Side-chain substitutions in a minibinder against a Microbacteriaceae excisionase

The starting design is a helical minibinder of 82 residues that lays its second helix across the target, an excisionase family DNA binding protein from Microbacteriaceae. No experimental measurements are involved: structures and binding effects alike are computational predictions.

Target sequence: MISTLEEARRSPVATLTLKEAGQILGINPRTVSGAIAAGEVPAVRFGRRVLIPRERFIAMLDGRTAVTR

Starting design: SDEAFDEALDLAEKIFGPENAIEAQAVAEIVFDKVEKAIENGKSVEEAEESVEEEGFSPETVKKAKKLVKKVAKKILKRRAS

Backbone model:
């Protein structure tokens, strides 16, 4: 399970779960869901699930990419 | 596993409503992990329910999350028994 930004940088998986993003941000995953709905955190839908694109999420935290609206 | 989580997500969406699907997924991720860990470590479903109170949810969300814990635990235990 990914719980730190460094773990996210090293991960071979292209996406993060809401729980993983919450751990990285230091906030509850439910708060992450609200941020996704508000367009503040990048998200993609795969079937029934909403996932967070890892590289875009990291770039956002590094200040390299703003969330697009 | 993906099938077990999809069932948990279905249950969560029913409890939270279709307009709250992203919130339902966030809670389902938390609940599924707590239930799996409780079963894996030989702990009770009640202990998993109590751990939901530690997540900082509103009282309404705690109530919904505890309901989800019970339903998810029943599904996981039934699958492992078969």
């Amino acid at each position: 399970m990914i719980s730190t930004l460094e773990e996210a940088r090293r991960s071979p998986v292209a996406t993060l779960t809401l729980k993983e993003a919450g751990q990285i941000l230091g906030i509850n995953p439910r708060t992450v869901s609200g941020a996704i709905a508000a367009g503040e955190v990048p998200a993609v839908r795969f079937g029934r699930r909403v996932l967070i694109p890892r590289e875009r999420f990291i770039a956002m935290l590094d200040g390299r990419t703003a969330v697009t609206r | 596993s993906d099938e077990a989580f999809d069932e948990a997500l279905d249950l969560a969406e029913k409890i939270f409503g279709p307009e709250n699907a992203i919130e339902a997924q966030a809670v389902a991720e938390i609940v599924f992990d707590k239930v799996e860990k409780a079963i894996e470590n030989g702990k009770s479903v009640e202990e998993a329910e109590e751990s939901v109170e530690e997540e900082g949810f509103s009282p309404e969300t705690v109530k919904k999350a505890k309901k989800l814990v019970k339903k998810v635990a029943k599904k996981i235990l039934k699958r492992r028994a078969s």

On binder helix 2, Gln25 and Glu29 hydrogen bond to the target's backbone, while Ile22, Ala26 and Ile30 rest against the target helix bearing Pro29, Arg30 and Ser33. The binder's Glu23 and Asp33 form salt bridges with target Arg30 and Lys19. Helix 1 meets target Arg48 and Arg49, and binder Glu55, Phe57 and Thr61 lie by target Asn28 and Arg30. Each step is made on the baseline, the best design so far, and every substitution is in the binder.

Step 1. With Phe5Met, Asp6Asn, Glu13Gln and Glu55His, the predicted interface is likely worse than the baseline's. In the baseline, Phe5 lies against target Arg49 and Asp6 pairs with its charge, Glu13 grazes target Arg48, and the backbone of Glu55 bonds to target Asn28. The variant has no reliable pose. Removing three acids opposite a basic surface may be the cause, but no substitution is isolated.

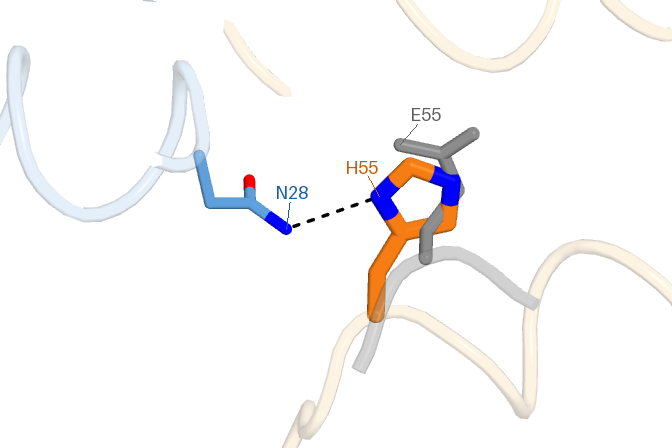
Glu55His beside target Asn28, with the old side chain in gray, the new one in orange and target residues in blue. In every panel, a dashed line is a polar contact in that particular model; a bond that most other predictions lack is treated as absent in the text.

Step 2. Carrying Ala12Gly, Asn20Ala, Glu29Met and Phe57Tyr, the binder is predicted to be impaired in binding, and its placement becomes uncertain. Methionine cannot reproduce Glu29's hydrogen bonds to the backbone of target Leu18 and Lys19. Positions 12 and 20 have no steady target contact, though glycine could loosen helix 1, and tyrosine alters a ring that rests on target Arg30. Any of these could contribute.

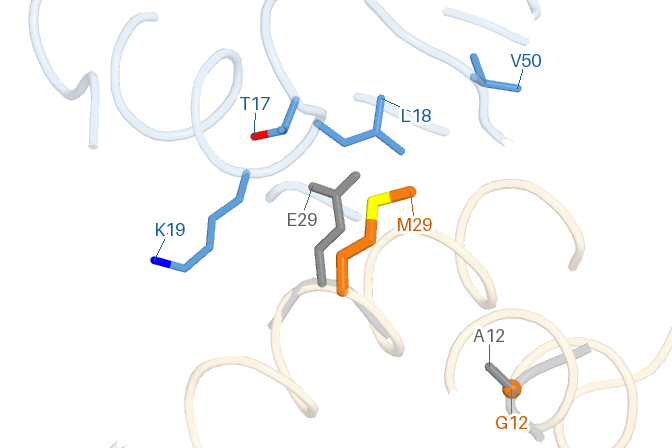
Glu29Met and Ala12Gly, laid onto the earlier pose, with target Thr17, Leu18, Lys19 and Val50.

Step 3. For Leu9Lys, Glu13Ala, Glu23Leu and Gln25Met, the model expects binding to fall sharply. No dependable pose emerges, so the old contacts are the only guide. Lysine puts a positive charge where Leu9 touches target Arg48, leucine gives up Glu23's salt bridge to target Arg30, and methionine lacks the amide with which Gln25 bonds to target Val50.

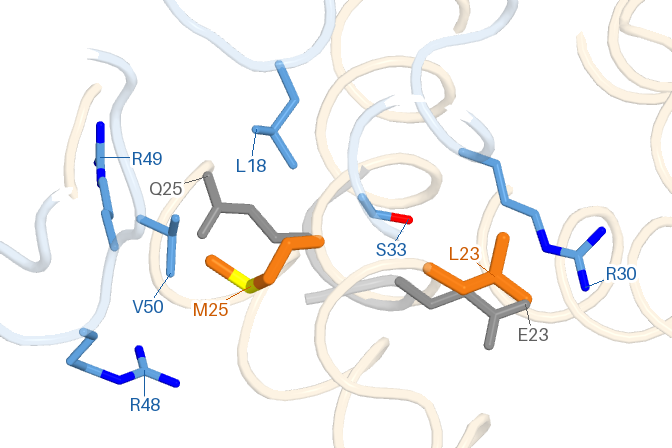
Gln25Met and Glu23Leu, laid onto the earlier pose, with target Leu18, Arg30, Arg49 and Val50.

Step 4. As a variant of the baseline, Lys70Arg is predicted to be about as effective a binder. This helix 4 position has no steady target contact with either side chain, and its charge is conserved. Binder Phe57 picks up a contact with target Asn28, to no evident benefit. The substitution is not kept.

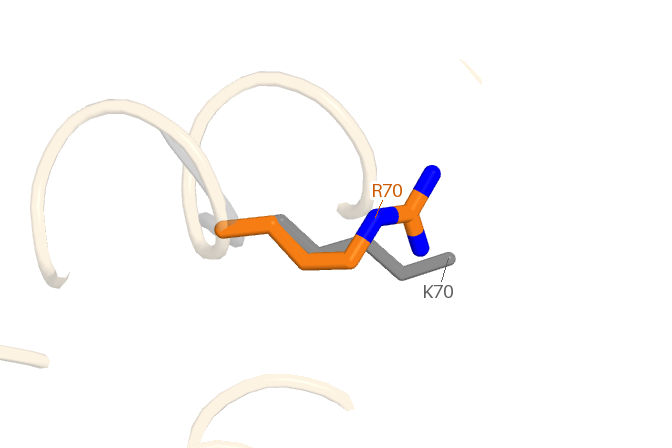
Lys70Arg, with no target residue close enough to be drawn.

Step 5. With Asp6Gln, Ile22Thr, Gln25Tyr and Ser58Trp, the modelled interface is likely far worse than the baseline's, and the binder cannot be placed with confidence. Position 6 loses the charge that pairs with target Arg49, and position 22 becomes more polar beside target Ser33. Large rings replace Gln25, which fits against target Leu18, Arg49 and Val50, and Ser58, which just reaches target Arg30. Crowding is plausible, but the effects cannot be separated.

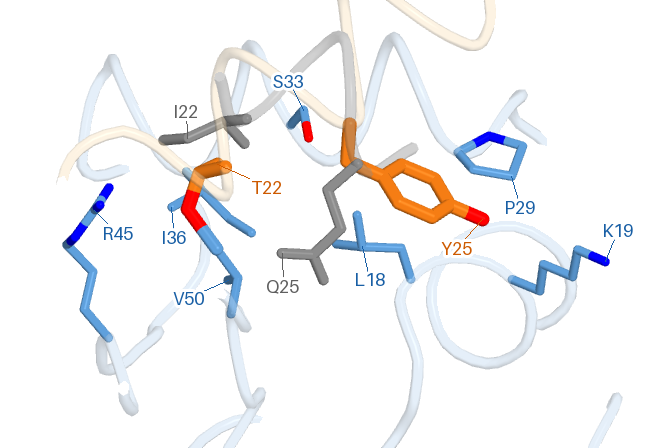
Gln25Tyr and Ile22Thr, with target residues including Leu18, Ser33, Ile36 and Val50.

Step 6. Carrying Ile22Leu, the binder is essentially unchanged in predicted binding. Isoleucine touches target Ser33, whereas leucine, branching farther from the backbone, also reaches target Ile36, Ala37 and Val50. Binder Glu29 adds a contact with target Thr17. The wider contact brings no clear gain, and the baseline stands.

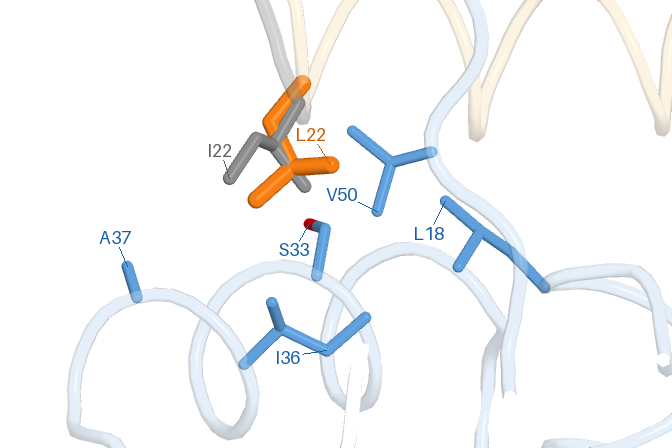
Ile22Leu among target Leu18, Ser33, Ile36, Ala37 and Val50.

Step 7. For Asp2Leu, Glu29Asp, Glu55Gln and Phe57Arg, the model expects binding to fall. Leucine cannot keep Asp2's salt bridge to target Arg49, aspartate may be too short for Glu29's bonds to the target backbone, and Arg57 brings a like charge toward target Arg30. Position 55, by target Asn28, loses its charge too. With no trustworthy pose, these explanations remain conjecture.

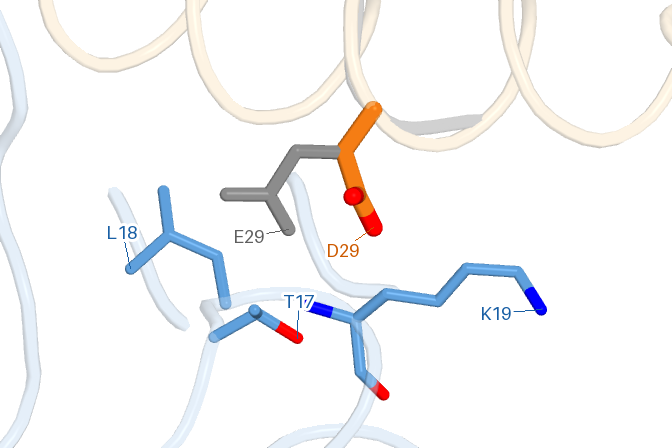
Glu29Asp, laid onto the earlier pose, with target Thr17, Leu18 and Lys19.

Step 8. As a variant of the baseline, Asp10Ala is expected to bind about equally well. The salt bridge to target Arg48 gives way to a glancing touch, suggesting that this ion pair adds little net benefit. Binder Leu9 gains contact with target Arg49, while binder Asp33 and Phe57 stop packing against target Lys19 and Arg30, and binder Lys37 no longer sits near the like charge of Lys19. The baseline keeps Asp10.

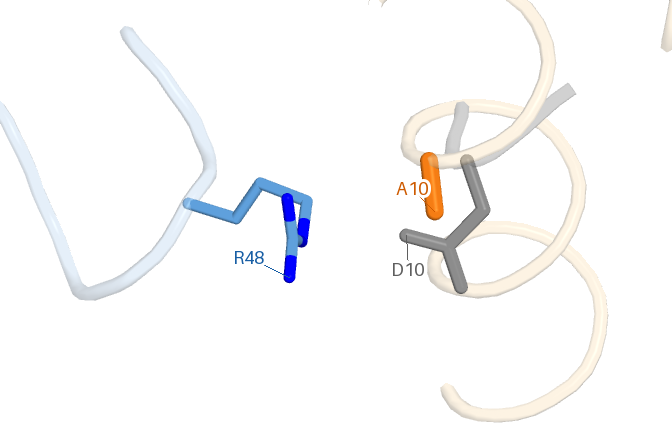
Asp10Ala beside target Arg48.

Step 9. With Val27Ile, the predicted interface is likely far better than the baseline's. Valine makes no steady target contact from this helix 2 position, but isoleucine, one carbon longer, reaches target Arg30. Arginine has a hydrocarbon stem as well as a charged tip, and nonpolar packing against it probably explains the gain. Ile27 enters the baseline.

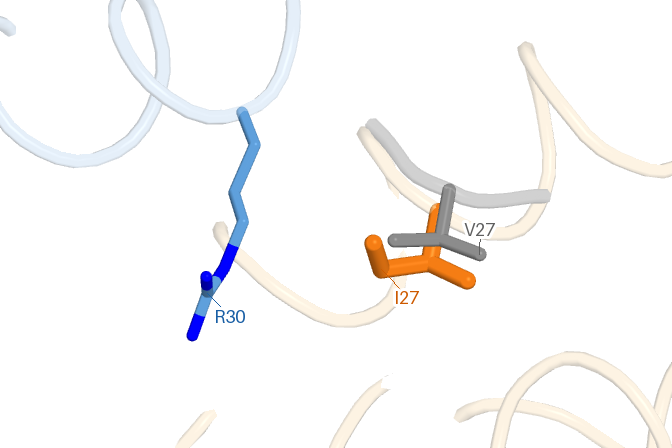
Val27Ile beside target Arg30.

Step 10. Carrying Gln25Val, the binder is predicted to be severely impaired in binding and has no reliable pose. Glutamine nestles against target Leu18, Arg49 and Val50 and hydrogen bonds to the backbone of Val50. Valine has neither the reach nor the polar end. The methionine and tyrosine of earlier combined steps also lack the amide, consistent with a need for that group.

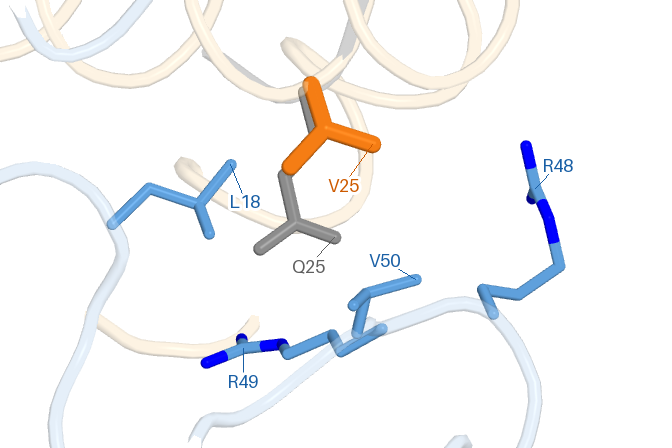
Gln25Val, laid onto the earlier pose, with target Leu18, Arg48, Arg49 and Val50.

Step 11. For Asp10Ala, now alongside Ile27, the model expects binding to rise. As in step 8, the salt bridge to target Arg48 goes and alanine only brushes that residue, but this time no contacts are lost elsewhere. Alanine's preference for helices may help, though the local contacts do not explain the gain. Ala10 is carried forward.

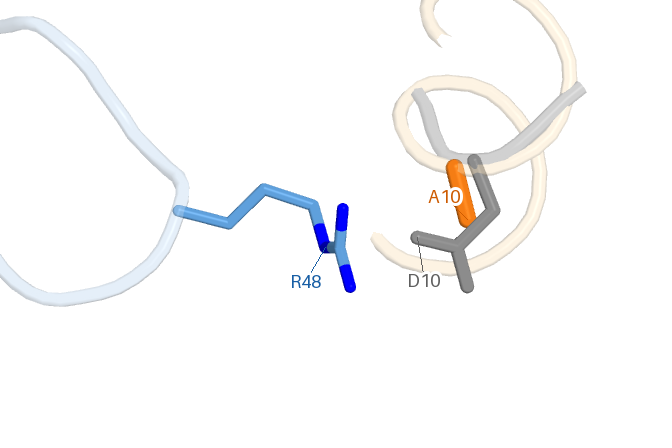
Asp10Ala with target Arg48.

Step 12. As a variant of the baseline, Ile30Asp is predicted to be a much weaker binder. Isoleucine covers the nonpolar ring of target Pro29, whereas aspartate makes no steady contact. Binder Glu55 and Thr61 also lose hydrogen bonds to target Asn28 and Arg30, and binder Glu29 stops packing against target Lys19. A new contact between binder Ala10 and target Arg48 does not compensate. The hydrophobic contact appears to steady its neighbors.

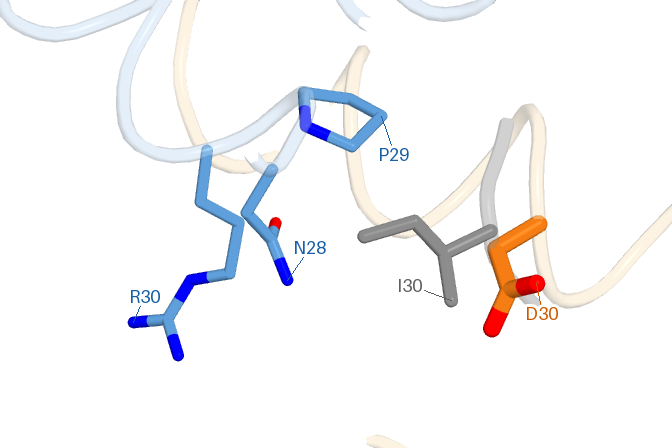
Ile30Asp near target Asn28, Pro29 and Arg30.

Step 13. With Ile22Leu, Glu23Asp, Ala28Leu and Val62Leu, the computed interface is likely better than the baseline's. Position 22, by now touching target Ser33 and Ile36, extends to target Val50, and the shorter Asp23 retains the salt bridge to target Arg30. Positions 28 and 62 stay clear of the target and may affect the binder's own packing. Binder Ala10 settles against target Arg48, while binder Thr61 lets go of Arg30. Ile22Leu alone was neutral on an earlier baseline, and no single substitution can be credited here. All four are kept.

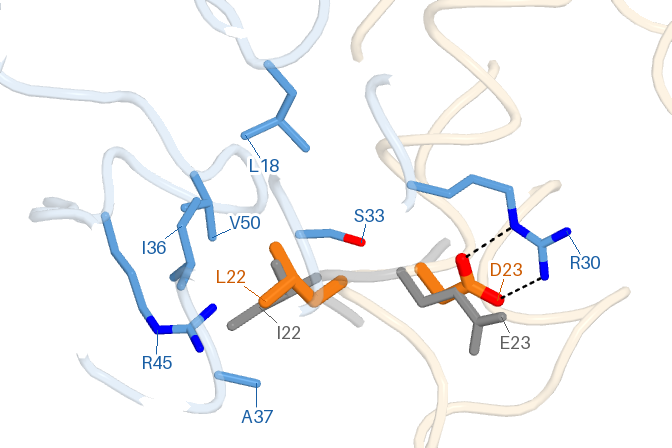
Ile22Leu and Glu23Asp, with target residues including Arg30, Ser33, Ile36 and Val50.

Step 14. Carrying Ala26Asp, the binder is greatly impaired in predicted binding, with no dependable placement. Alanine's methyl group sits against target Pro29 and Arg30. Although that arginine might seem to invite an acid, the space probably cannot take a larger, charged group that must shed its water.

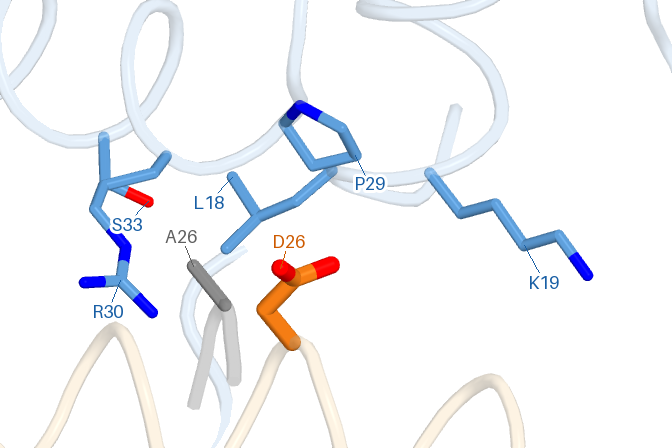
Ala26Asp among target Leu18, Lys19, Pro29, Arg30 and Ser33.

Step 15. For Glu29Leu, the model expects binding to fall steeply, and the pose becomes uncertain. Glutamate both rests against target Leu18 and Lys19 and hydrogen bonds to their backbone, whereas leucine can offer only packing. Together with the methionine and aspartate of earlier combined steps, this suggests that the site needs both length and a hydrogen bond acceptor.

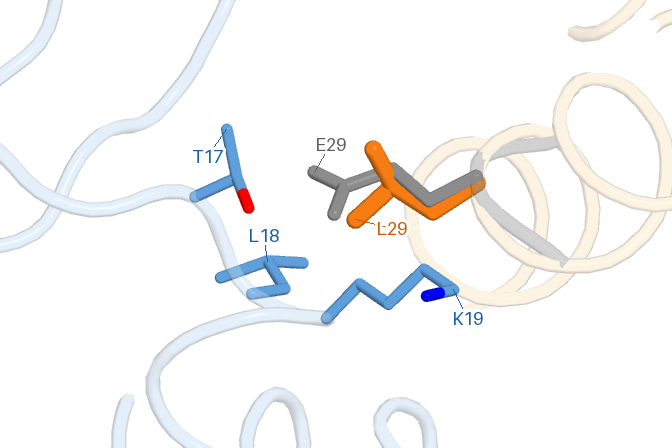
Glu29Leu, laid onto the earlier pose, with target Thr17, Leu18 and Lys19.

Step 16. As a variant of the baseline, the combination of Asp6Gln, Glu13Asn, Leu22Val and Asp23Asn is expected to be a far weaker binder. The three acids form the baseline's salt bridges to target Arg49, Arg48 and Arg30, respectively, and all become neutral. Valine also has less reach than leucine toward target Ser33, Ile36 and Val50. No convincing pose remains. Lost charge pairing is a likely cause, though its share is unknown.

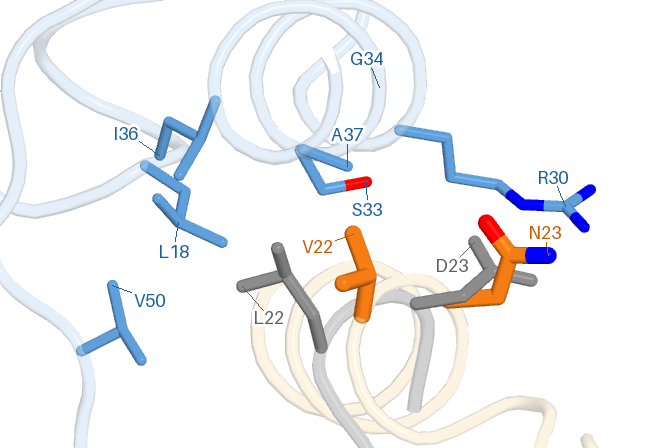
Leu22Val and Asp23Asn, laid onto the earlier pose, with target residues including Arg30, Ser33, Ile36 and Val50.

Step 17. With Phe5Leu, Leu9Ile, Ile27Arg and Glu55Val, the predicted interface is likely far worse than the baseline's. Leu5 still touches target Arg49, but Ile9 loses that contact and keeps only target Arg48. Arg27 still lies against target Arg30, now bringing a like charge, and Val55 loses the hydrogen bond to target Asn28. Binder Glu29 and Phe57 cease packing against target Lys19 and Arg30. Repulsion at position 27 is a plausible contributor, but it is not tested alone.

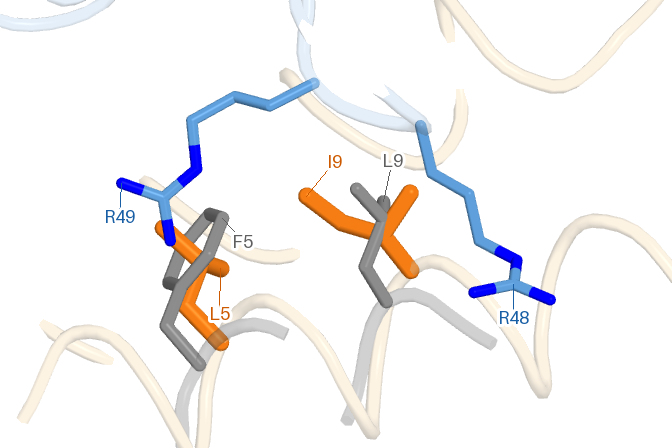
Leu9Ile and Phe5Leu beside target Arg48 and Arg49.

The best design overall is the baseline from step 13, carrying Asp10Ala, Ile22Leu, Glu23Asp, Val27Ile, Ala28Leu and Val62Leu. It is predicted to bind far better than the starting design, with a confidently modelled interface.

Final design: SDEAFDEALALAEKIFGPENALDAQAILEIVFDKVEKAIENGKSVEEAEESVEEEGFSPETLKKAKKLVKKVAKKILKRRAS

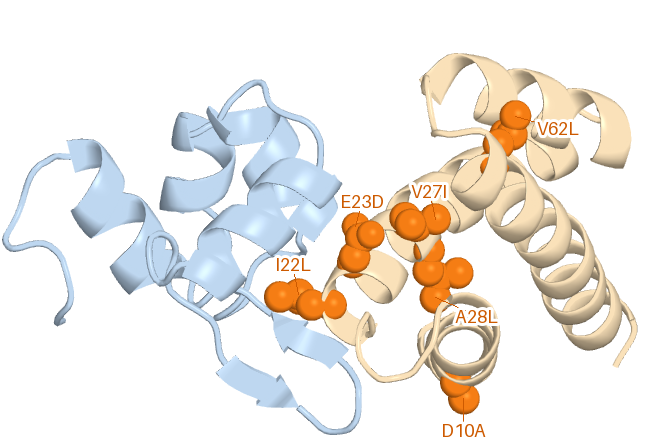
The whole final complex, with the target in pale blue, the binder in pale orange and the side chains that differ from the start as orange spheres.

The predictions favor an interface carried by binder helix 2. Single substitutions support glutamine at 25 to bond to the backbone of target Val50, glutamate at 29 for the backbone of target Leu18 and Lys19, a small alanine at 26, and hydrophobic isoleucines at 27 and 30 against target Arg30 and Pro29. Either leucine or isoleucine suits position 22.

Around this core, the favored design keeps acids at binder positions 2, 6, 13, 23 and 33 opposite the target's arginines and Lys19. Binder Phe5, Leu9 and Phe57 pack against those arginines, and Glu55 bonds to target Asn28. These positions are either untested or changed only in combination, so the evidence is weaker, and alanine at 10 shows that not every salt bridge needs keeping. The predictions argue against nonpolar replacements at 25 or 29 and aspartate at 26 or 30 and, less directly, against neutralizing several acids at once or placing positive charge beside the target's arginines.